The starting design was a 124-residue nanobody, and the model could not place it reliably anywhere on its target, an anti-sigma factor antagonist from an unclassified Hahella. All structures here were computed, and every statement about binding is a prediction drawn from a modelled interface, not a measurement.

Target sequence: MNITEYSCNDYLVIALDGTFDANAVQHCREQLEESALNHVGGVAFDLSDVSFMDSSGIGALVFIYKQLHANRRQMALVGLQGQPQRLATLLRIDRTILSFDTMKSFIALQQPVQEQRA

Starting nanobody: QVQLQESGGGLVQAGGSLRLSCAASGRPLIEYSMGWFRQAPGKEREFVAAVDQLGRDTYYADSVKGRFTISRDNAKNTVFLQMNSLKPEDTAVYYCAGRLGPLEDLGEEYFEYWGKGTQVTVSS

Here is the predicted structure of the unmutated complex.
């Protein structure tokens, strides 16, 4: 599994490519946690290139979500499809963690709104 | 920090309808769970309705169920409260409220960001 990280507005985007299972988690968990938890703003996981995900992958995402939530930081999932989407729906992850069909729709709803003067 | 501003209040006859709007600025609305509260003179502020970040789950006080509908348009950064079959007892200042993240509580202490309120007066 390959990891790509970049900024989008004030979100850190973590793009995963490949299989997100127990083996992947064993090799990448510390990197994912360090990147997500040390970032100041929100975190979005781009899962559009994830072909398979199991309970270990879900568990890694849920752990990061709980840590971000405890610190009042937002997390989003982007581009779930196929088997990963079915698993997320079965476990109700898509009801707890914001989920967007595409990066385009994510970016559209994250556009800054002009601050109103108090 | 998000700023919230209500609009749409006014005077309406009993049995009438009114739609309140709450405009969010400073931060994208989708980051927040949202609620409406109201306060009649001499009374404590009470919960009216709430909606999660995506608009999937809604909650209502028993006194307004079936008459009021909360909704949100995240692309327009606006929350709405559609009030139908209004009664004189609905007369109050209505407040829009927000909390970063998922909707986990309906108590007023859970919500961190508040609008200035808009007056709704229902005449008999």
């Amino acid at each position: 599994m390959n990891i790509t990280e970049y900024s989008c507005n004030d979100y850190l985007v973590i793009a995963l490519d490949g299989t997100f299972d127990a083996n992947a988690v064993q090799h990448c968990r510390e990197q994912l946690e360090e990147s997500a938890l040390n970032h100041v703003g929100g975190v979005a996981f781009d899962l559009s290139d994830v072909s398979f995900m199991d309970s270990s992958g879900i568990g890694a995402l849920v752990f990061i979500y709980k840590q971000l939530h405890a610190n009042r930081r937002q997390m989003a999932l982007v581009g779930l499809q196929g088997q990963p989407q079915r698993l997320a729906t079965l476990l109700r992850i898509d009801r707890t963690i914001l989920s967007f069909d595409t990066m385009k729709s994510f970016i559209a709803l994250q556009q800054p709104v002009q601050e109103q003067r108090a | 920090q998000v700023q919230l501003q209500e609009s749409g209040g006014g005077l309406v006859q009993a049995g009438g309808s009114l739609r309140l709007s709450c405009a969010a600025s400073g931060r994208p609305l989708i980051e927040y769970s949202m609620g409406w509260f109201r306060q009649a003179p001499g009374k404590e502020r009470e919960f009216v309705a709430a909606v999660d970040q995506l608009g999937r789950d809604t909650y209502y006080a028993d006194s307004v169920k079936g008459r009021f509908t909360i909704s949100r348009d995240n692309a327009k950064n606006t929350v709405f409260l559609q009030m139908n079959s209004l009664k004189p007892e609905d007369t109050a200042v209505y407040y829009c409220a927000g909390r970063l993240g998922p909707l986990e509580d309906l108590g007023e202490e859970y919500f961190e960001y508040w609008g200035k309120g808009t007056q709704v007066t229902v005449s008999s």

Residues are numbered sequentially along each chain, not by an antibody scheme, and all mutations are in the nanobody.

## Round 1: CDR1 and CDR2

R27->G/E31->K/L54->E changed three residues with no dependable contacts. Probably, these mutations left the nanobody binding less tightly than the starting design. The variant also lacked a settled position, so contacts cannot explain the decline, and the original remained the current lead.

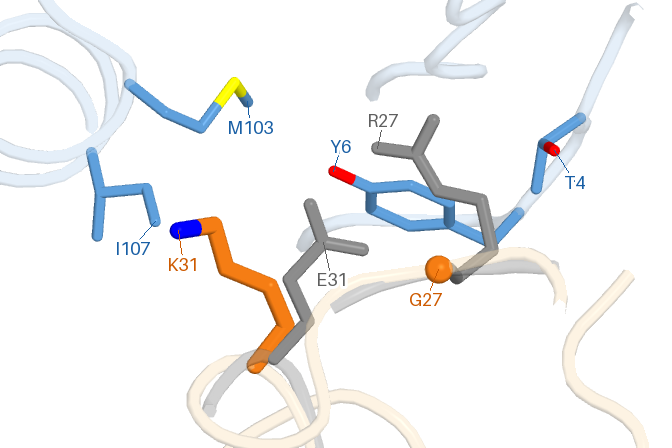
E31->K and R27->G near target T4, Y6, M103 and I107, with the old binder laid onto the new pose, old side chains in gray, new ones in orange and target residues in blue. Only one of the repeated predictions is pictured each time, with dashes for its possible hydrogen bonds; some don't hold up in repeat predictions, and the text doesn't count them.

## Round 2: Position 30

I30->V shortened a CDR1 side chain that had no established partner. Once it was introduced, the predicted interaction strengthened, and the variant became the current lead. The nanobody now had a defined position, with V30 against target L98, F100 and L109. Valine keeps isoleucine's branched, nonpolar character with one carbon fewer, and may simply have fitted this hydrophobic patch better.

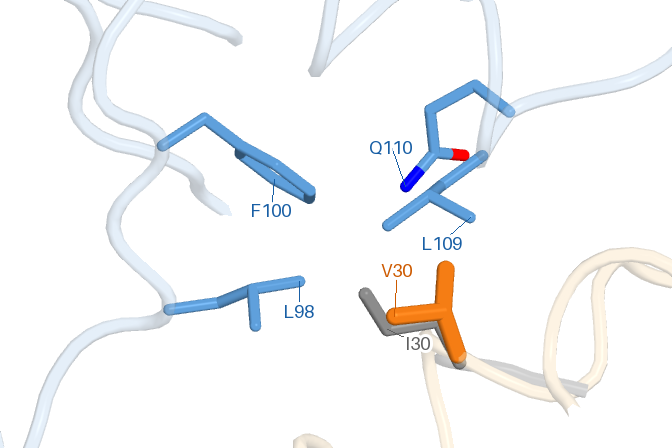
I30->V beside target L98, F100, L109 and Q110.

## Round 3: Position 27

R27->W replaced a CDR1 arginine that formed a salt bridge with target D10. As a variant of the current lead, it was predicted to be a far weaker binder. Its placement became uncertain. Tryptophan cannot pair with the acid, and its rigid rings may have been hard to accommodate.

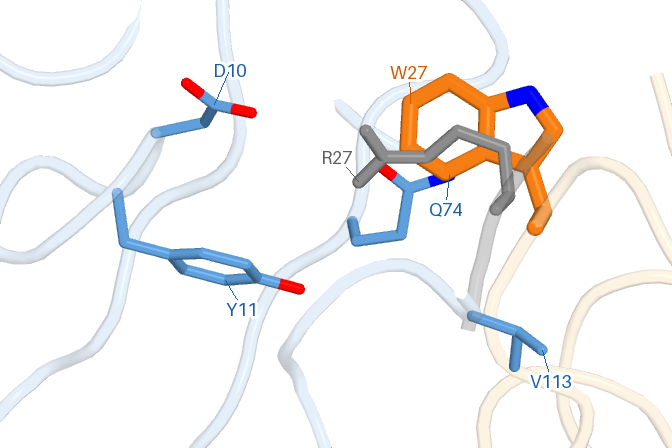
R27->W near target D10, Y11, Q74 and V113.

## Round 4: Positions 56 and 57

R56->L/D57->Q removed two CDR2 charges. R56 hydrogen-bonded to the backbone of target D94 and lay against target R95 despite their like charges, while D57 formed a salt bridge with R95. Probably, the pair left the nanobody binding much less tightly. No reliable pose survived. Relieving the repulsion may not have repaid the lost polar bonds, though the mutations cannot be judged separately.

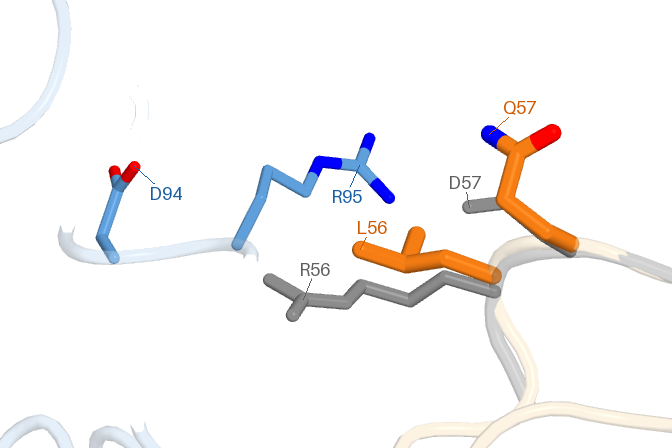
R56->L/D57->Q on the earlier design's pose, near target D94 and R95.

## Round 5: Positions 31 and 53

E31->S/Q53->L altered a CDR1 glutamate that hydrogen-bonded to target Y11 and rested on target Q74, and a CDR2 glutamine lying against target L98. With both in place, the predicted interaction weakened sharply. The model could no longer dock the nanobody with certainty. Serine may have been too short to reach its neighbors, but the leucine could also be responsible.

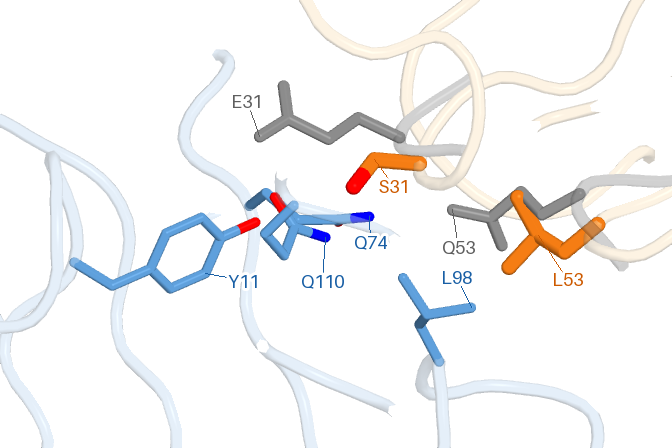
E31->S/Q53->L on the earlier design's pose, near target Y11, Q74, L98 and Q110.

## Round 6: Positions 100 and 101

L100->D/G101->S changed CDR3, where L100 leaned on target R72 and G101 grazed target H69 and Q74. This variant was predicted to be a far weaker binder than the current lead, and it had no stable placement. An acid beside an arginine looks attractive, but the nonpolar contact with R72, or the glycine's flexibility, may have mattered more.

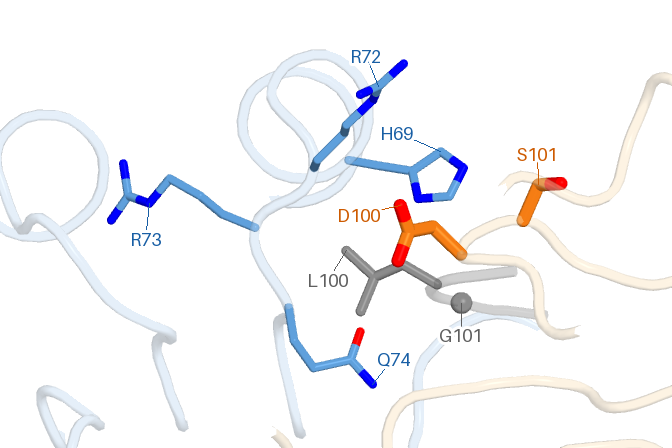
L100->D/G101->S on the earlier design's pose, near target H69, R72, R73 and Q74.

## Round 7: Position 57

D57->G removed the side chain that paired with target R95. Probably, it left the nanobody binding much less tightly. The pose became unreliable. This lead may have depended on the salt bridge, or a glycine may have loosened CDR2 too much.

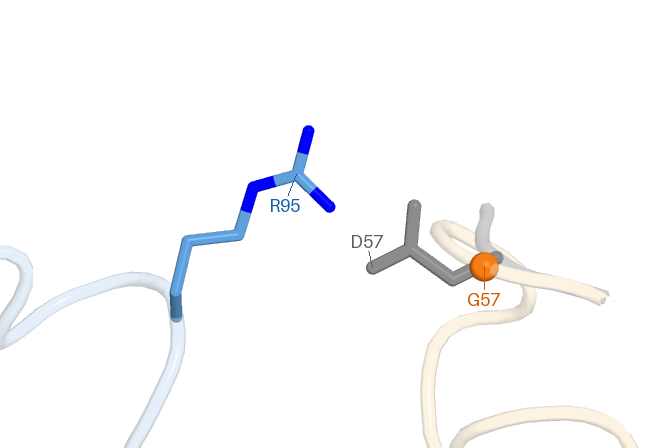
D57->G on the earlier design's pose, near target R95.

## Round 8: All three loops

R27->Y/Q53->S/E112->M replaced residues that respectively formed a salt bridge with target D10, touched target L98 and formed a salt bridge with target R72. Once they were introduced, the modelled interaction weakened greatly. No dependable arrangement emerged. Giving up both charge pairs is a plausible cause, but no single mutation can be blamed.

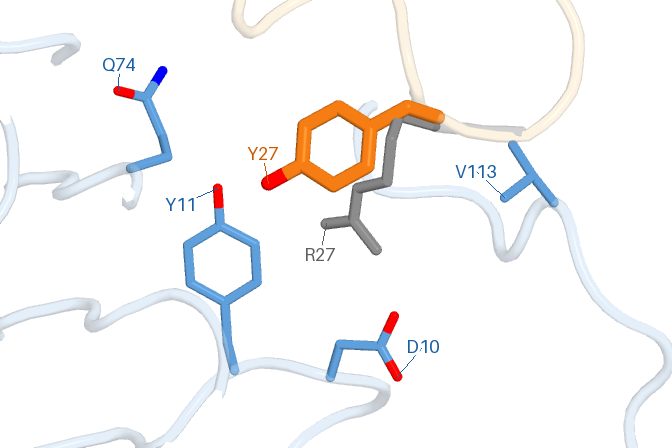
R27->Y on the earlier design's pose, near target D10, Y11, Q74 and V113.

## Round 9: Position 31

E31->I put a nonpolar residue in place of the glutamate that touched target Y11 and Q74. As a variant of the current lead, it was expected to bind far more weakly. Its position was unresolved. Like serine, isoleucine has less reach than glutamate, and it also offers no side-chain hydrogen bond, which may have made it a poor match here.

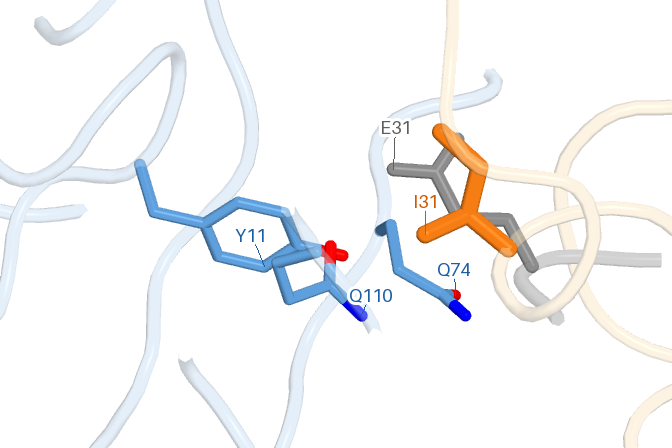
E31->I near target Y11, Q74 and Q110.

## Round 10: CDR2 and CDR3

Q53->L/R56->K/P102->N changed the glutamine against target L98, the arginine beside target D94 and R95, and a proline that brushed target Y65, H69 and T96. Probably, the trio left the nanobody binding much less tightly. The model found no trustworthy pose. Losing proline's rigidity could have unsettled CDR3, although Q53->L, shared with round 5, is another suspect.

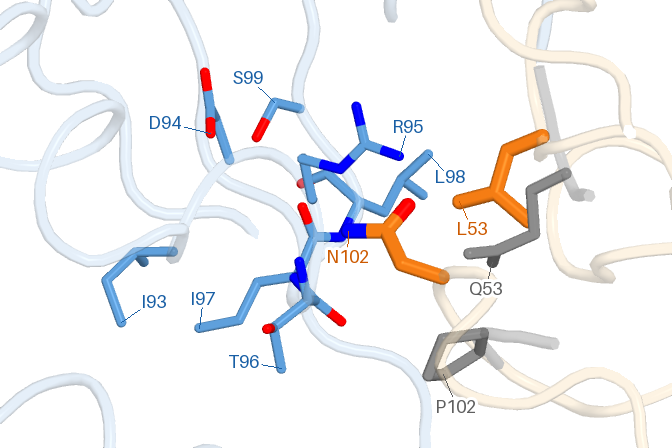
P102->N and Q53->L near the target stretch from I93 to S99.

## Round 11: Positions 26 and 100

G26->M/L100->F enlarged a CDR1 glycine that skimmed target V113 and the CDR3 leucine resting on target R72. Once the pair was introduced, the predicted interaction strengthened, and this became the current lead.

The nanobody's F100 lay against target H69, R72, R73 and Q74, while M26 only brushed target P112 and V113. E31 lost its hydrogen bond to target Y11. A flat aromatic ring suits histidine and the long stems of arginine and glutamine, so phenylalanine is the likelier contributor, though it was not tested alone.

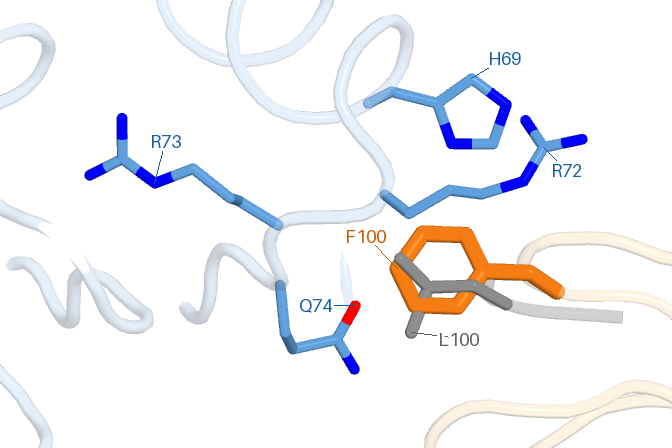
L100->F beside target H69, R72, R73 and Q74.

## Round 12: Positions 27, 31 and 57

R27->M/E31->W/D57->T removed three charges. In the current lead, R27 only grazed target P112, E31 rested on target Q74, and D57 still paired with target R95. The variant was predicted to be a stronger binder and took over as the current lead.

W31 hydrogen-bonded to target Y11 and Q110 and nestled against both, along with target Q74, M75, A76, L98 and F106. M27 lightly touched target Q74 and P112, and T57 had no lasting partner. Tryptophan's broad, partly polar ring system plausibly filled space that smaller residues could not, though the three mutations share the credit. The salt bridge to R95 was dispensable in this setting.

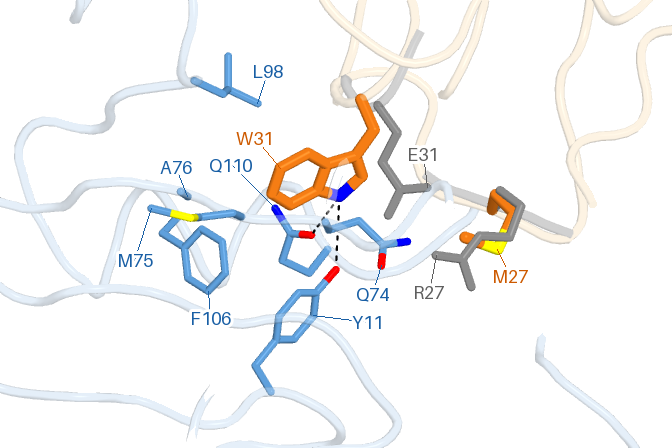
E31->W and R27->M near target Y11, Q74, M75, A76, L98, F106 and Q110.

## Round 13: Two prolines

P28->A/P102->V replaced a CDR1 proline lying on target Q110 and a CDR3 proline that skimmed target Y65, H69, R95 and T96. Probably, this left the nanobody binding much less tightly. A28 still met Q110 and V102 rested on T96, but framework N74 lost contact with target L109. These modest changes hardly explain the drop, so the prolines may have been holding the loops in shape.

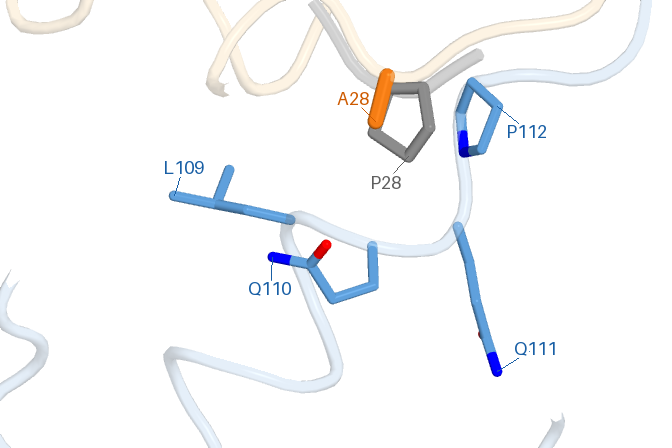
P28->A beside target L109, Q110, Q111 and P112.

## Round 14: Three CDR3 residues

R99->S/F100->E/E112->D altered the nanobody's residues around target R72: R99 sat near its like charge, F100 covered it and its neighbors, and E112 formed a salt bridge with it. Once these were introduced, the predicted interaction weakened sharply. The pose was no longer dependable. As in round 6, a variant with an acid at position 100 fared badly, suggesting that complementary charge could not replace nonpolar packing.

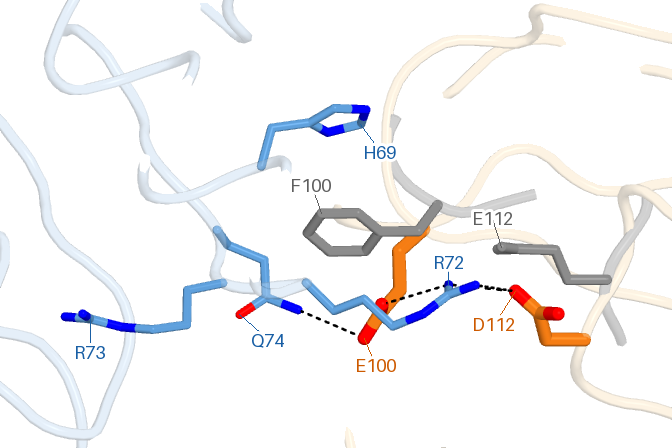
F100->E and E112->D near target H69, R72, R73 and Q74.

## Round 15: Position 54

L54->T changed a CDR2 leucine that sat against target L98. As a variant of the current lead, it was predicted to be a weaker binder. T54 only grazed L98, and framework N74 lost its contact with target L109. The shorter, more polar side chain probably covered the hydrophobic surface less well.

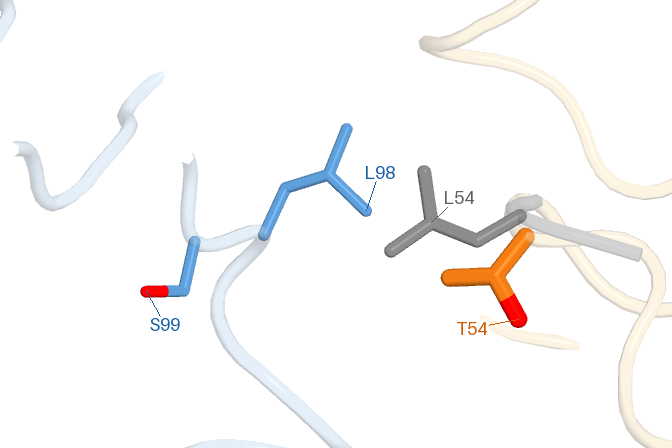
L54->T beside target L98 and S99.

## Round 16: Positions 28 and 56

P28->S/R56->L replaced the proline on target Q110 and the arginine close to target R95. Probably, the pair left the nanobody binding much less tightly. The model could not settle on a placement. Removing the like charge again brought no evident benefit, although losing the proline's constraint could account for the result.

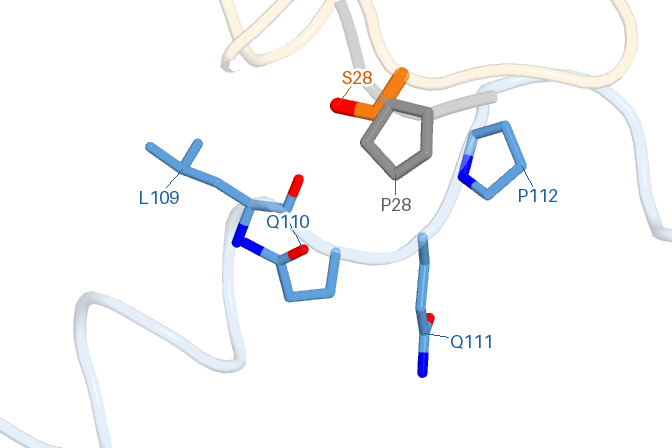
P28->S on the earlier design's pose, near target L109, Q110, Q111 and P112.

## Round 17: Position 101

G101->S added a small side chain where CDR3 brushed target H69. Once it was introduced, the computed interaction weakened greatly.

S101 nevertheless hydrogen-bonded to H69, framework A75 gained a backbone hydrogen bond with target V113, and the nanobody's R99 no longer sat close to target R72. Framework N74 lost touch with target L109. The contacts do not explain so large a loss, but the loop may need a backbone shape that glycine adopts most easily.

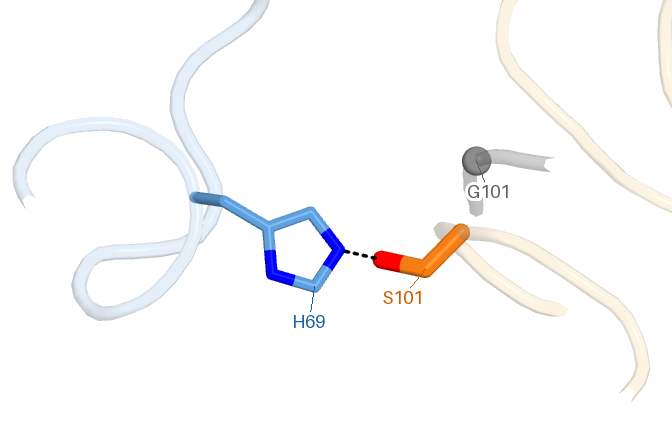
G101->S beside target H69.

## Round 18: Positions 100 and 112

F100->Y/E112->D added a hydroxyl to the ring lying on target H69, R72, R73 and Q74, and shortened the acid paired with R72. This variant was predicted to be a far weaker binder than the current lead.

Y100 still lay against H69, R72 and Q74 and hydrogen-bonded to the backbone of R73 and Q74, while D112 kept the salt bridge. The contacts offer no clear explanation, though burying the hydroxyl or stretching the shorter acid may have carried a cost.

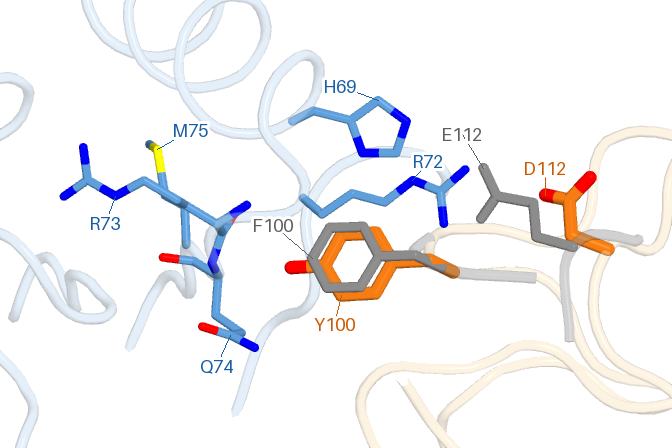
F100->Y/E112->D near target H69, R72, R73, Q74 and M75.

## What this target wants

The best design came from round 12 and carried G26->M/R27->M/I30->V/E31->W/D57->T/L100->F. It had a confidently modelled interface and was predicted to bind far better than the starting design.

Final nanobody: QVQLQESGGGLVQAGGSLRLSCAASMMPLVWYSMGWFRQAPGKEREFVAAVDQLGRTTYYADSVKGRFTISRDNAKNTVFLQMNSLKPEDTAVYYCAGRFGPLEDLGEEYFEYWGKGTQVTVSS

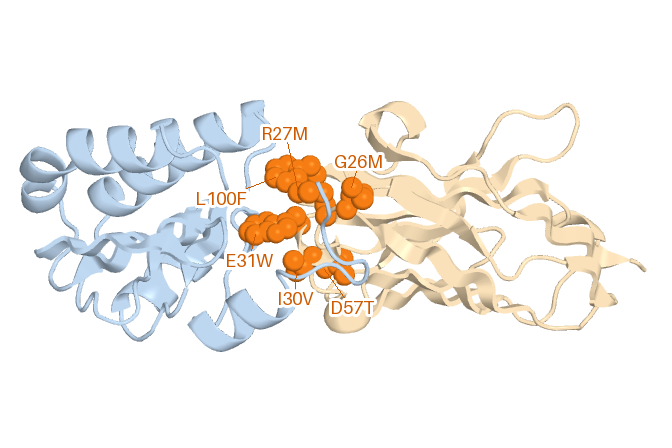
The final complex, with the target pale blue, the nanobody pale orange and side chains that differ from the start as orange spheres.

The predictions favor nonpolar coverage of the surface around target L98: a compact valine at nanobody position 30, also meeting target F100 and L109, and a leucine at 54, with Q53 alongside. At 31 they favor a large aromatic able to hydrogen-bond, reaching from the target strands bearing Y11, M75 and A76 to F106 and Q110. In CDR3 they favor phenylalanine at 100 against target H69 and the R72 to Q74 loop, with glutamate at 112 pairing with R72. Only the preferences at 30 and 54, among these, rest on single mutations that directly compared the favored residue.

The predictions also favor keeping the nanobody's G101 and, less certainly, P28 and P102, probably for loop shape. They argue against shortening L54, and variants with acids at 100 or small residues at 31 fared poorly. Removing the like charges at R56 or R99 never helped in the combinations tried, and added hydrogen bonds alone did not signal tighter predicted binding.